User: The target is the bacterial ribonuclease VapC: MTSGLLDTSVVIDWHDPAVVAALPDEMAISAITAAELAAGPLLATTPIEAAKRQARLQEVESRLEPIPFDGAAVRSYGLIVAAVVREGRNPRSRFANLLIAATAHANRLDLYSRNTEDFSGLQTLIRVVAV

The starting binder is this nanobody: EVKLVESGGGLVQPGGSLRLSCAASGFTFGDAAMAWYRQTPGKQRDLVADISSVGVINYGDSVKGRFTISRDNTKNTVYLQMNSLKPEDTAVYYCTAQEPGPNPYFPKKISWGQGTQVTVSS

The two are predicted to dock like this:
């Protein structure tokens, strides 16, 4: 497998040599990650951080078209939520992560993350690759 | 196998100029987006300039007006002309390439060169 969906944590750090070494050959992002990146500059608390986030947003927009959240992802989200509830967890606490996981599931992609605990309980539905 | 070989780095006094070159092989150069990044020790790599396969160019704010990126698709080479150099431009400069994937949702990952050192000091 050389294609993967990158979560937001991977995209933020994708210039780090350790992250570069762990990236799939072909990389995608979800519409949810694109939305999180778009909000980033507006949520920064300092001008230096806002500038960094704006530069990252522009870089990502020049390089990738995000995978839309479509009908297949909607059906996958249902399966993801059911798995979370069966594990006794509140799906609302990690809503964005579950939408990202649904995108990965619907597209049969491994999910690349720097924080795999955010996707705990989903191992029967998606493979999560630690970066 | 993608290969990117940077050259043209060195030591220069403030106000001076350097031209970096990046010779590329192992991919269809004309289809790829090319870029220059730079890194000082302990800091993240910063975008300096990029140039798309169709010639659309962007610059980082700190280098606008002083640096010029260009590409020669017949020589599979991307250049960075650096004028009015300042001590803060001291860094390792990396050439990068990104090939298109099977569709716009799945571009290939960015390939990185080994870097060339630029040092601006009096």
């Amino acid at each position: 497998m050389t294609s993967g969906l990158l979560d937001t944590s991977v995209v933020i750090d994708w210039h780090d040599p350790a992250v570069v070494a762990a990236l799939p050959d072909e990389m995608a992002i979800s519409a949810i990650t694109a939305a999180e990146l778009a909000a980033g500059p507006l949520l920064a608390t300092t001008p230096i951080e806002a500038a960094k986030r704006q530069a990252r947003l522009q870089e990502v927009e020049s390089r990738l078209e995000p995978i839309p959240f479509d009908g297949a992802a909607v059906r996958s989200y249902g399966l993801i939520v059911a798995a979370v509830v069966r594990e006794g967890r509140n799906p609302r606490s990690r809503f964005a992560n579950l939408l990202i996981a649904a995108t990965a599931h619907a597209n049969r992609l491994d999910l690349y993350s720097r924080n795999t605990e955010d996707f705990s309980g989903l191992q029967t539905l998606i493979r999560v690759v630690a970066v | 196998e993608v290969k990117l070989v940077e050259s043209g780095g060195g030591l220069v006094q403030p106000g001076g100029s350097l031209r970096l070159s990046c010779a590329a092989s192992g991919f269809t150069f004309g289809d790829a987006a090319m870029a220059w990044y730079r890194q000082t020790p302990g800091k993240q790599r910063d975008l300096v300039a990029d140039i798309s396969s169709v010639g659309v160019i962007n610059y980082g704010d700190s280098v606008k007006g002083r640096f010029t990126i260009s590409r020669d698709n017949t020589k599979n080479t991307v250049y960075l002309q650096m004028n009015s150099l300042k001590p803060e431009d001291t860094a390792v400069y990396y050439c990068t390439a990104q090939e298109p994937g099977p569709n716009p949702y799945f571009p290939k990952k960015i390939s990185w060169g080994q870097g060339t050192q630029v040092t601006v000091s009096s």

Where do they meet?

Reply: All structures and binding effects here are computed, not measured. With each chain numbered sequentially, the binder's CDR3 loop forms backbone hydrogen bonds with target Asp25, Met27 and Glu65. Binder framework residues Tyr37 and Trp112 lie against target His15, and Tyr37 also hydrogen-bonds to target Glu59 and Arg63.

User: Binder Pro104 pairs with the backbone of target Glu65, and binder Tyr105 lies along target Glu65 to Pro68. What happens to binding with p.Pro104Leu + p.Tyr105Phe?

Reply: Predicted binding gets much weaker, and the mutant cannot be placed reliably. Losing proline's rigidity or tyrosine's hydroxyl could be responsible.

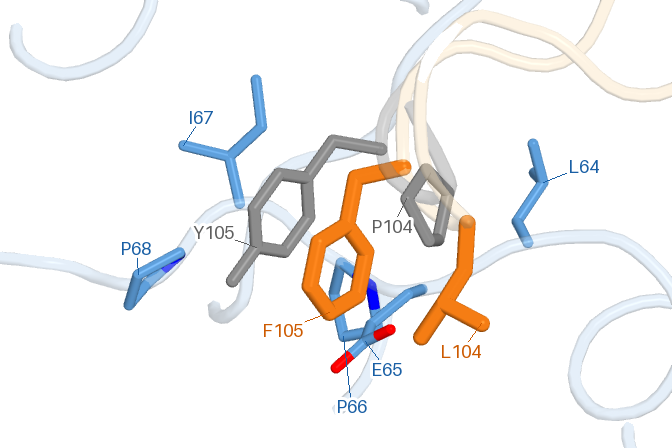
Binder p.Pro104Leu + p.Tyr105Phe is laid onto the earlier pose, with old side chains gray, new ones orange and target Leu64 to Pro68 blue. Throughout, dashed lines are the polar contacts of just the one model drawn; the text goes by what most predictions agree on, which may be fewer bonds.

User: Binder Phe106 contacts target Ala28, Ile67 and Leu109, while binder Gln98 and Lys108 only graze the target around Met27. With p.Gln98Met + p.Phe106His + p.Lys108Phe, does the binder become less sticky?

Reply: Yes, far less sticky in the prediction, with no dependable structure. Histidine may be too polar for that hydrophobic patch, but any of the three could be at fault.

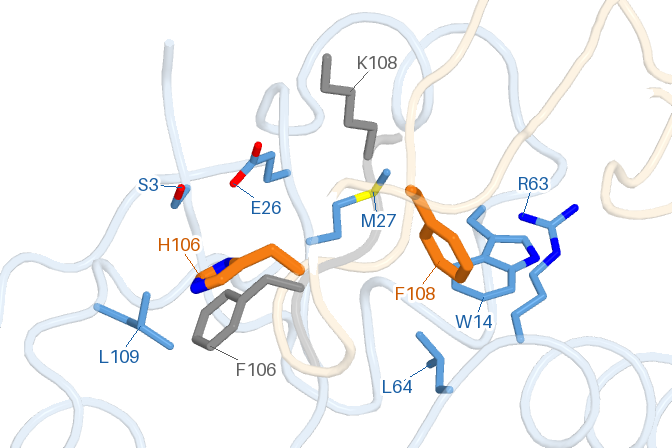
Binder p.Phe106His + p.Lys108Phe is shown with target residues including Glu26, Met27 and Leu109.

User: Binder Asn58, in CDR2, has no lasting target contact. Is p.Asn58Val likely to hurt the interaction?

Reply: Yes, it is predicted to hurt. The mutant's placement is uncertain, and the contacts don't explain the loss. The starting design remains the running best.

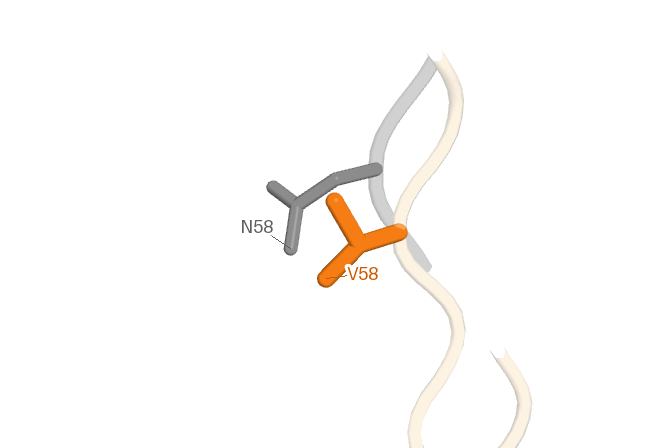
Binder p.Asn58Val is shown with no target residue near enough to draw.

User: Binder Pro102 touches target Glu26, and binder Tyr105 covers target Glu65 to Pro68. Binder Pro107 meets target Leu64 and the Met27 backbone. What if we go with p.Pro102Lys + p.Tyr105Asn + p.Pro107Met?

Reply: Predicted binding improves, making this the running best. Lys102 hydrogen-bonds to target Ser3 and Glu26, and Asn105 to the target backbone at Glu65 and Pro66. Met107 keeps the backbone bond and adds contact with target Trp14 and Arg63, while binder Gln98 replaces Tyr37 in hydrogen-bonding to that arginine. Both added polar bonds and fuller packing may contribute.

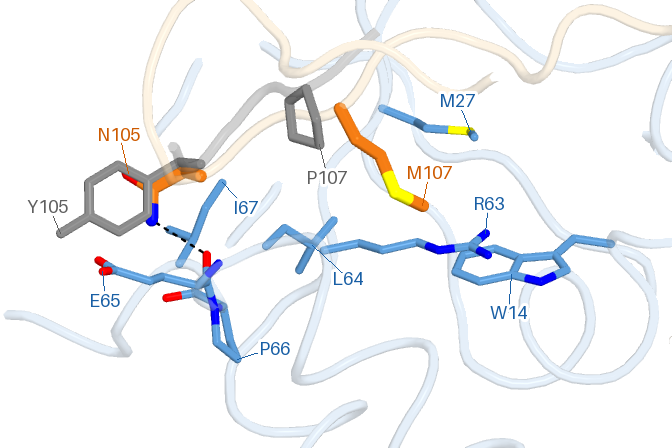
Binder p.Tyr105Asn + p.Pro107Met is shown with target Trp14, Met27 and Arg63 to Ile67.

User: Binder Met107 now sits among target Trp14, Met27, Arg63 and Leu64. Binder Ala33 skims target Arg63, and binder Lys108 touches target Glu26. Does p.Ala33Ser + p.Met107Ile + p.Lys108Arg make it less sticky?

Reply: No, it is modelled as about equally sticky, so the running best stands. Ile107 and Arg108 keep the same partners, and Ser33 has no stable one. Preserving hydrophobicity at 107 and charge at 108 probably limits the effect.

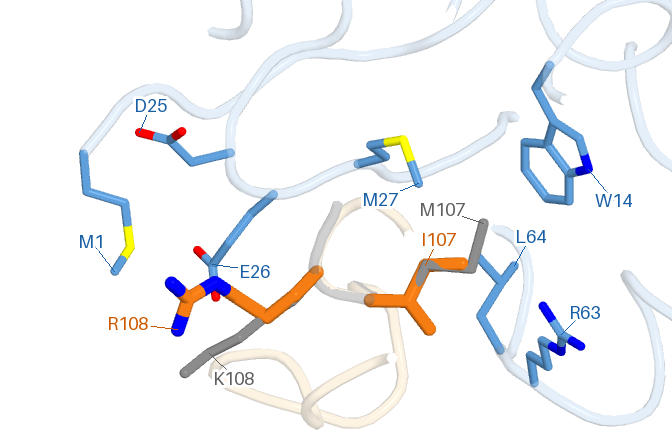
Binder p.Met107Ile + p.Lys108Arg is shown with target residues including Trp14, Glu26, Met27 and Leu64.

User: Binder Phe106 rests against target Glu26, Met27, Ala28 and Leu109. Could you tell me whether p.Phe106Trp is likely to hurt?

Reply: No, the predicted interaction stays about the same, and the mutant is set aside. The larger ring reaches target Ser3, but binder Lys102 loses its hold on target Glu26, which may cancel the gain.

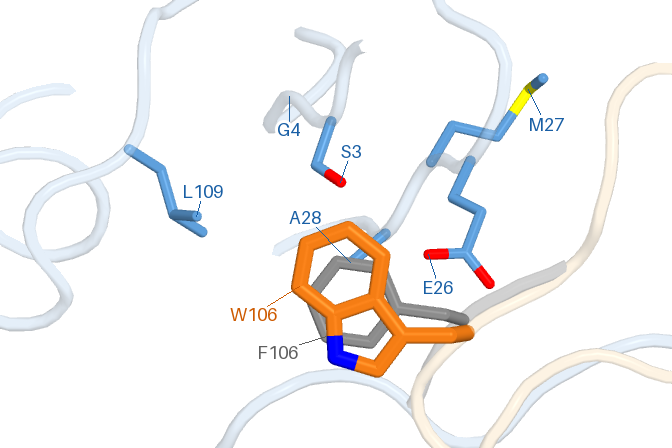
Binder p.Phe106Trp is shown with target Ser3, Gly4, Glu26 to Ala28 and Leu109.

User: Binder Lys102 bonds to target Ser3 and Glu26, binder Asn105 to target Glu65 and Pro66, and binder Met107 nestles by target Trp14 and Leu64. What happens with p.Lys102Trp + p.Asn105Lys + p.Met107Tyr?

Reply: Computed binding gets much weaker, and no trustworthy arrangement emerges. Tyrosine may crowd position 107, or lysine may lose asparagine's hydrogen bonds, though neither is tested alone.

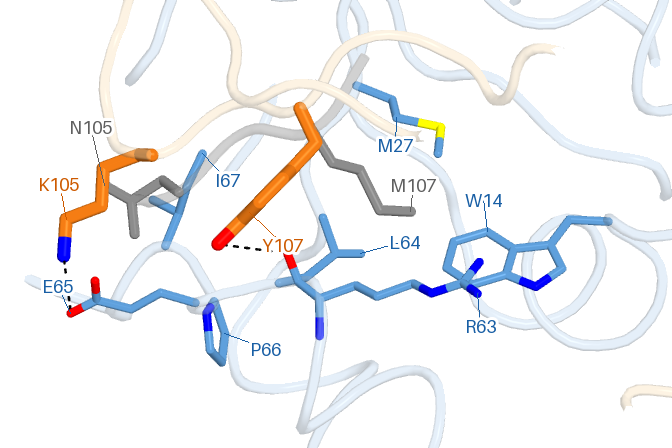
Binder p.Asn105Lys + p.Met107Tyr is shown with target Trp14, Met27 and Arg63 to Ile67.

User: With only p.Lys102Gln, replacing that partner of target Ser3 and Glu26, is the binder less sticky?

Reply: No, it is predicted to be about as sticky, and Lys102 stays. Glutamine gives up target Ser3 but adds a hydrogen bond to Glu26, plausibly an even trade.

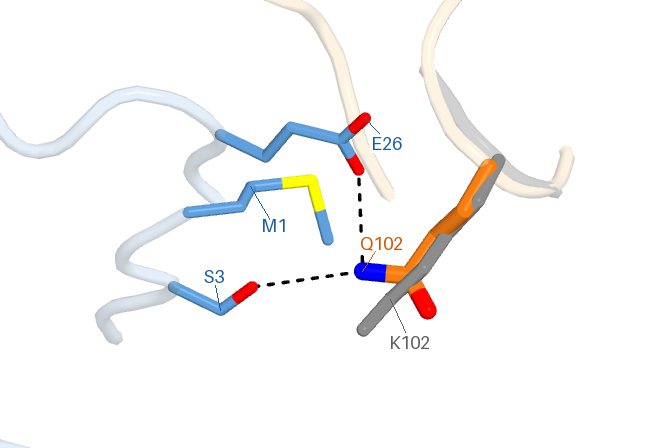
Binder p.Lys102Gln is shown with target Met1, Ser3 and Glu26.

User: Binder Phe106 faces target Ala28 and Leu109, and binder Met107 faces target Trp14, Met27, Arg63 and Leu64. Is p.Phe106Trp + p.Met107Val likely to hurt?

Reply: No, it is actually predicted to help, and becomes the running best. Trp106 adds target Ser3 and Gly4, while Val107 keeps target Met27 and Leu64. Binder Ala33, Gln44 and Asp61 gain contact with target Arg63, His15 and Ala51, respectively. Since tryptophan alone changes little, valine seems to matter, by itself or in combination. Its branched side chain may favor the extended backbone that pairs with target Met27.

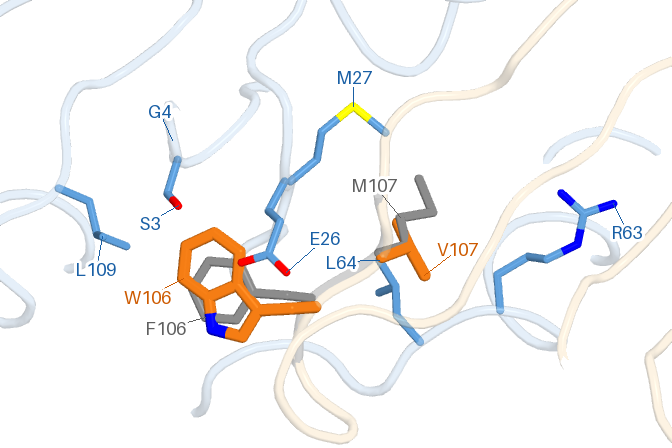
Binder p.Phe106Trp + p.Met107Val is shown with target residues including Ser3, Gly4, Met27 and Leu64.

User: Binder Lys102 now forms a salt bridge with target Glu26. What does p.Lys102Pro do to binding?

Reply: Nothing much; predicted binding is roughly unchanged, and lysine is retained. Proline hardly reaches Glu26, and some framework contacts with target His15 and Val20 disappear. The salt bridge appears dispensable, perhaps because water competes for those charges.

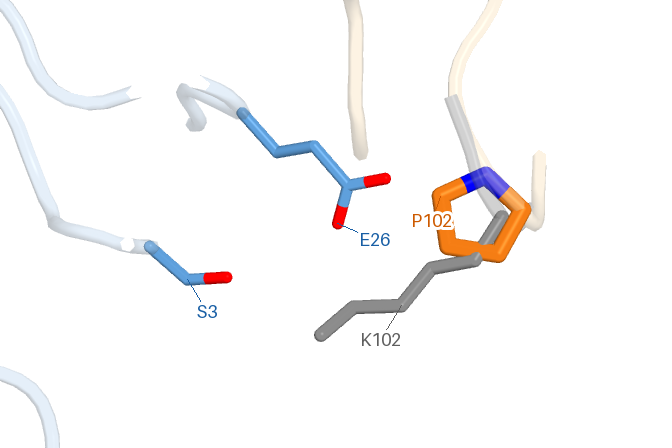
Binder p.Lys102Pro is shown with target Ser3 and Glu26.

User: Binder Lys108 only brushes target Asp25, Glu26 and Met27. Does p.Lys108Phe make the binder less sticky?

Reply: Yes, much less by prediction, leaving no reliable complex. Direct contacts don't explain it, but positive charge may suit this acidic stretch. That fits the tolerated mutant carrying Arg108 and the unfavorable earlier one carrying Phe108.

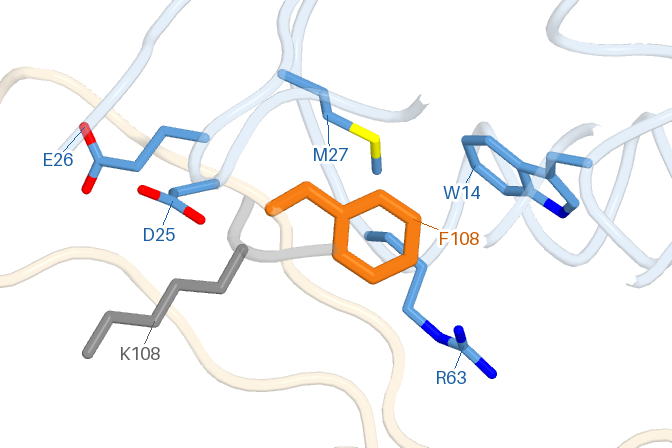
Binder p.Lys108Phe is laid onto the earlier pose beside target Trp14, Asp25 to Met27 and Arg63.

User: Binder Asp50 forms a salt bridge with target Arg63, and binder Gly101 scarcely meets target Glu26. Would p.Asp50Lys + p.Gly101Glu hurt the interaction?

Reply: Yes, it is expected to hurt greatly. Lys50 loses the bridge, and Glu101 puts a negative charge beside target Glu26. Other contacts shift too, but mismatched charge at either or both positions is the likely cause.

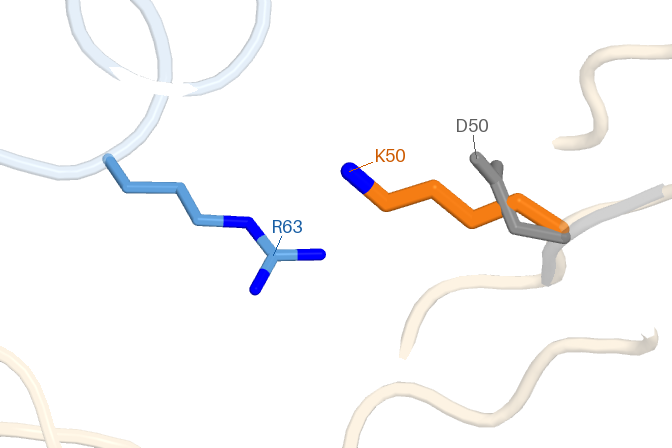
Binder p.Asp50Lys is shown near target Arg63, with the old binder laid onto the new pose.

User: Binder Pro104 and Lys109 pair with the backbones of target Glu65 and Asp25, respectively, and the lysine also touches target Leu23 and Met27. What happens with p.Pro104Leu + p.Lys109Phe?

Reply: Modelled binding weakens sharply, and the new contacts are uncertain. Both mutants carrying Leu104 fare badly, suggesting that proline shapes the loop, although neither isolates it.

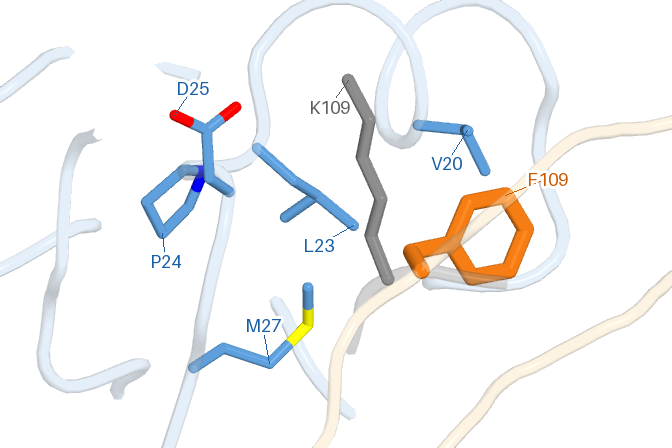
Binder p.Lys109Phe is shown with target Val20, Leu23 to Asp25 and Met27.

User: Binder Asn105 bonds to the target backbone at Glu65 and Pro66, and binder Lys109 lies along target Leu23, Asp25 and Met27. Is the p.Asn105His + p.Lys109His mutant less sticky?

Reply: No, it is computed to be similarly sticky, leaving the running best unchanged. His105 preserves asparagine's hydrogen bonds. His109 keeps target Leu23 and Asp25 and bonds to the Val20 backbone. Histidine's polar ring apparently serves in both places.

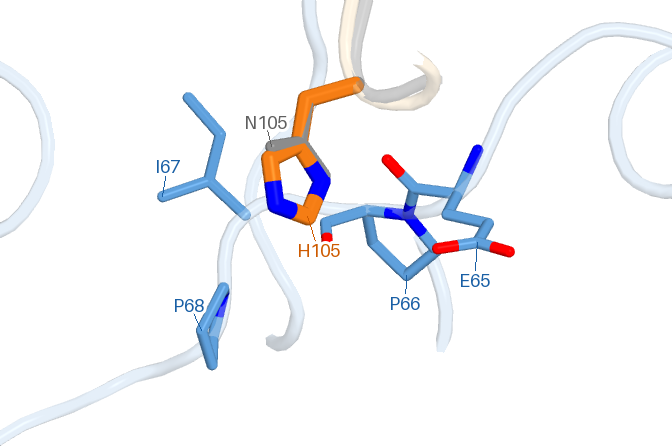
Binder p.Asn105His is shown with target Glu65 to Pro68.

User: Binder Gln98 hydrogen-bonds to target Arg63, binder Trp106 covers the patch around target Ala28, and binder Lys109 pairs with target Asp25. Is p.Gln98Tyr + p.Trp106Leu + p.Lys109Phe likely to hurt?

Reply: Yes, a large loss is predicted, without a credible bound structure. Leucine may underfill the patch, tyrosine may disrupt the arginine bond, and Phe109 again appears in an unfavorable mutant. Their effects can't be separated.

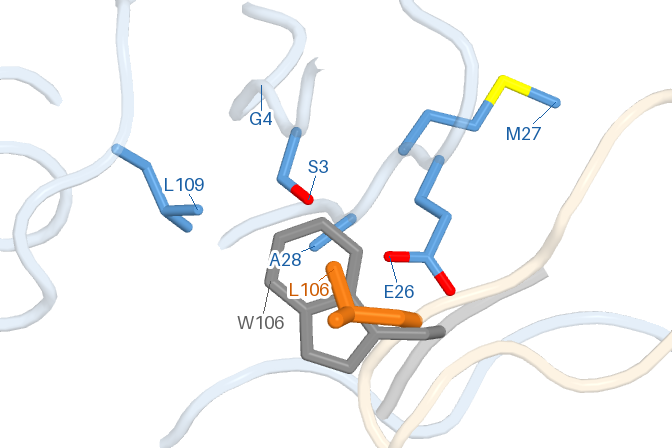
Binder p.Trp106Leu is shown with target Ser3, Gly4, Glu26 to Ala28 and Leu109.

User: In the running best, binder Asn58 touches target Gln58. What happens if we go with p.Asn58Val here?

Reply: Predicted binding improves greatly, giving a new running best. Val58 rests against target Glu59. Binder Tyr37 moves its hydrogen bond from target Glu59 to His15, and binder Leu47 and Gln44 meet target His15 and Pro17, respectively. The same substitution is unfavorable in the starting design, so valine may pay off only once this position lies against the target.

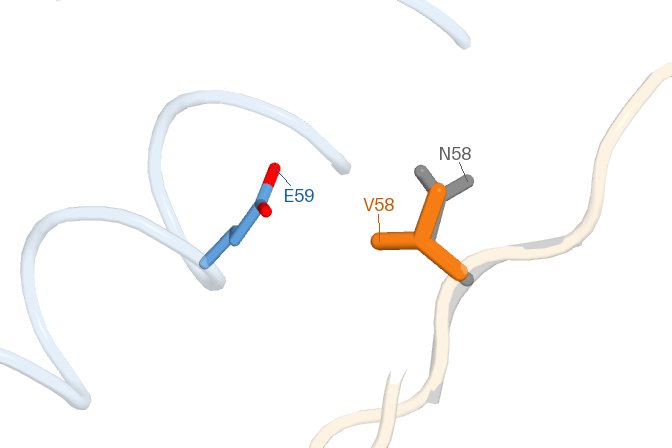
Binder p.Asn58Val is shown near target Glu59, with the old binder laid onto the new pose.

User: Which design ranks highest overall?

Reply: That one, carrying p.Asn58Val + p.Pro102Lys + p.Tyr105Asn + p.Phe106Trp + p.Pro107Val. It is predicted to bind far better than the start, with a confidently modelled interface. Its sequence is: EVKLVESGGGLVQPGGSLRLSCAASGFTFGDAAMAWYRQTPGKQRDLVADISSVGVIVYGDSVKGRFTISRDNTKNTVYLQMNSLKPEDTAVYYCTAQEPGKNPNWVKKISWGQGTQVTVSS

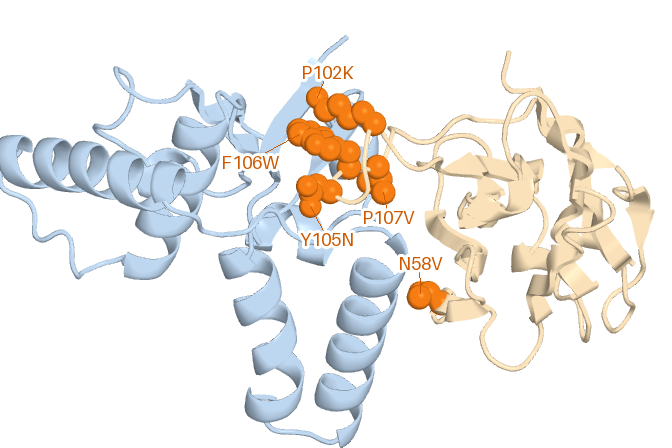
The whole final complex shows the target pale blue, the binder pale orange and side chains that differ from the start as orange spheres.

User: What does this target want from a binder?

Reply: The predictions favor a CDR3 whose backbone at 104, 107 and 109 pairs with target Glu65, Met27 and Asp25. Along that loop they favor proline at 104, a hydrogen-bonding asparagine or histidine at 105, and a large aromatic at 106 beside an aliphatic residue at 107, best as tryptophan with valine. Binder position 108 suits a positive charge, 109 accepts lysine or histidine, and 102 tolerates lysine, glutamine or proline.

Elsewhere, they favor binder Asp50 and Gln98 holding target Arg63, binder Tyr37 and Leu47 against target His15, and valine at binder 58 once it can reach the target helix. They disfavor phenylalanine at 108 most clearly. On evidence from combined substitutions only, they also argue against Leu104, His106, Leu106, Tyr107 and Phe109 in the binder, and against introducing like charges beside target Arg63 and Glu26.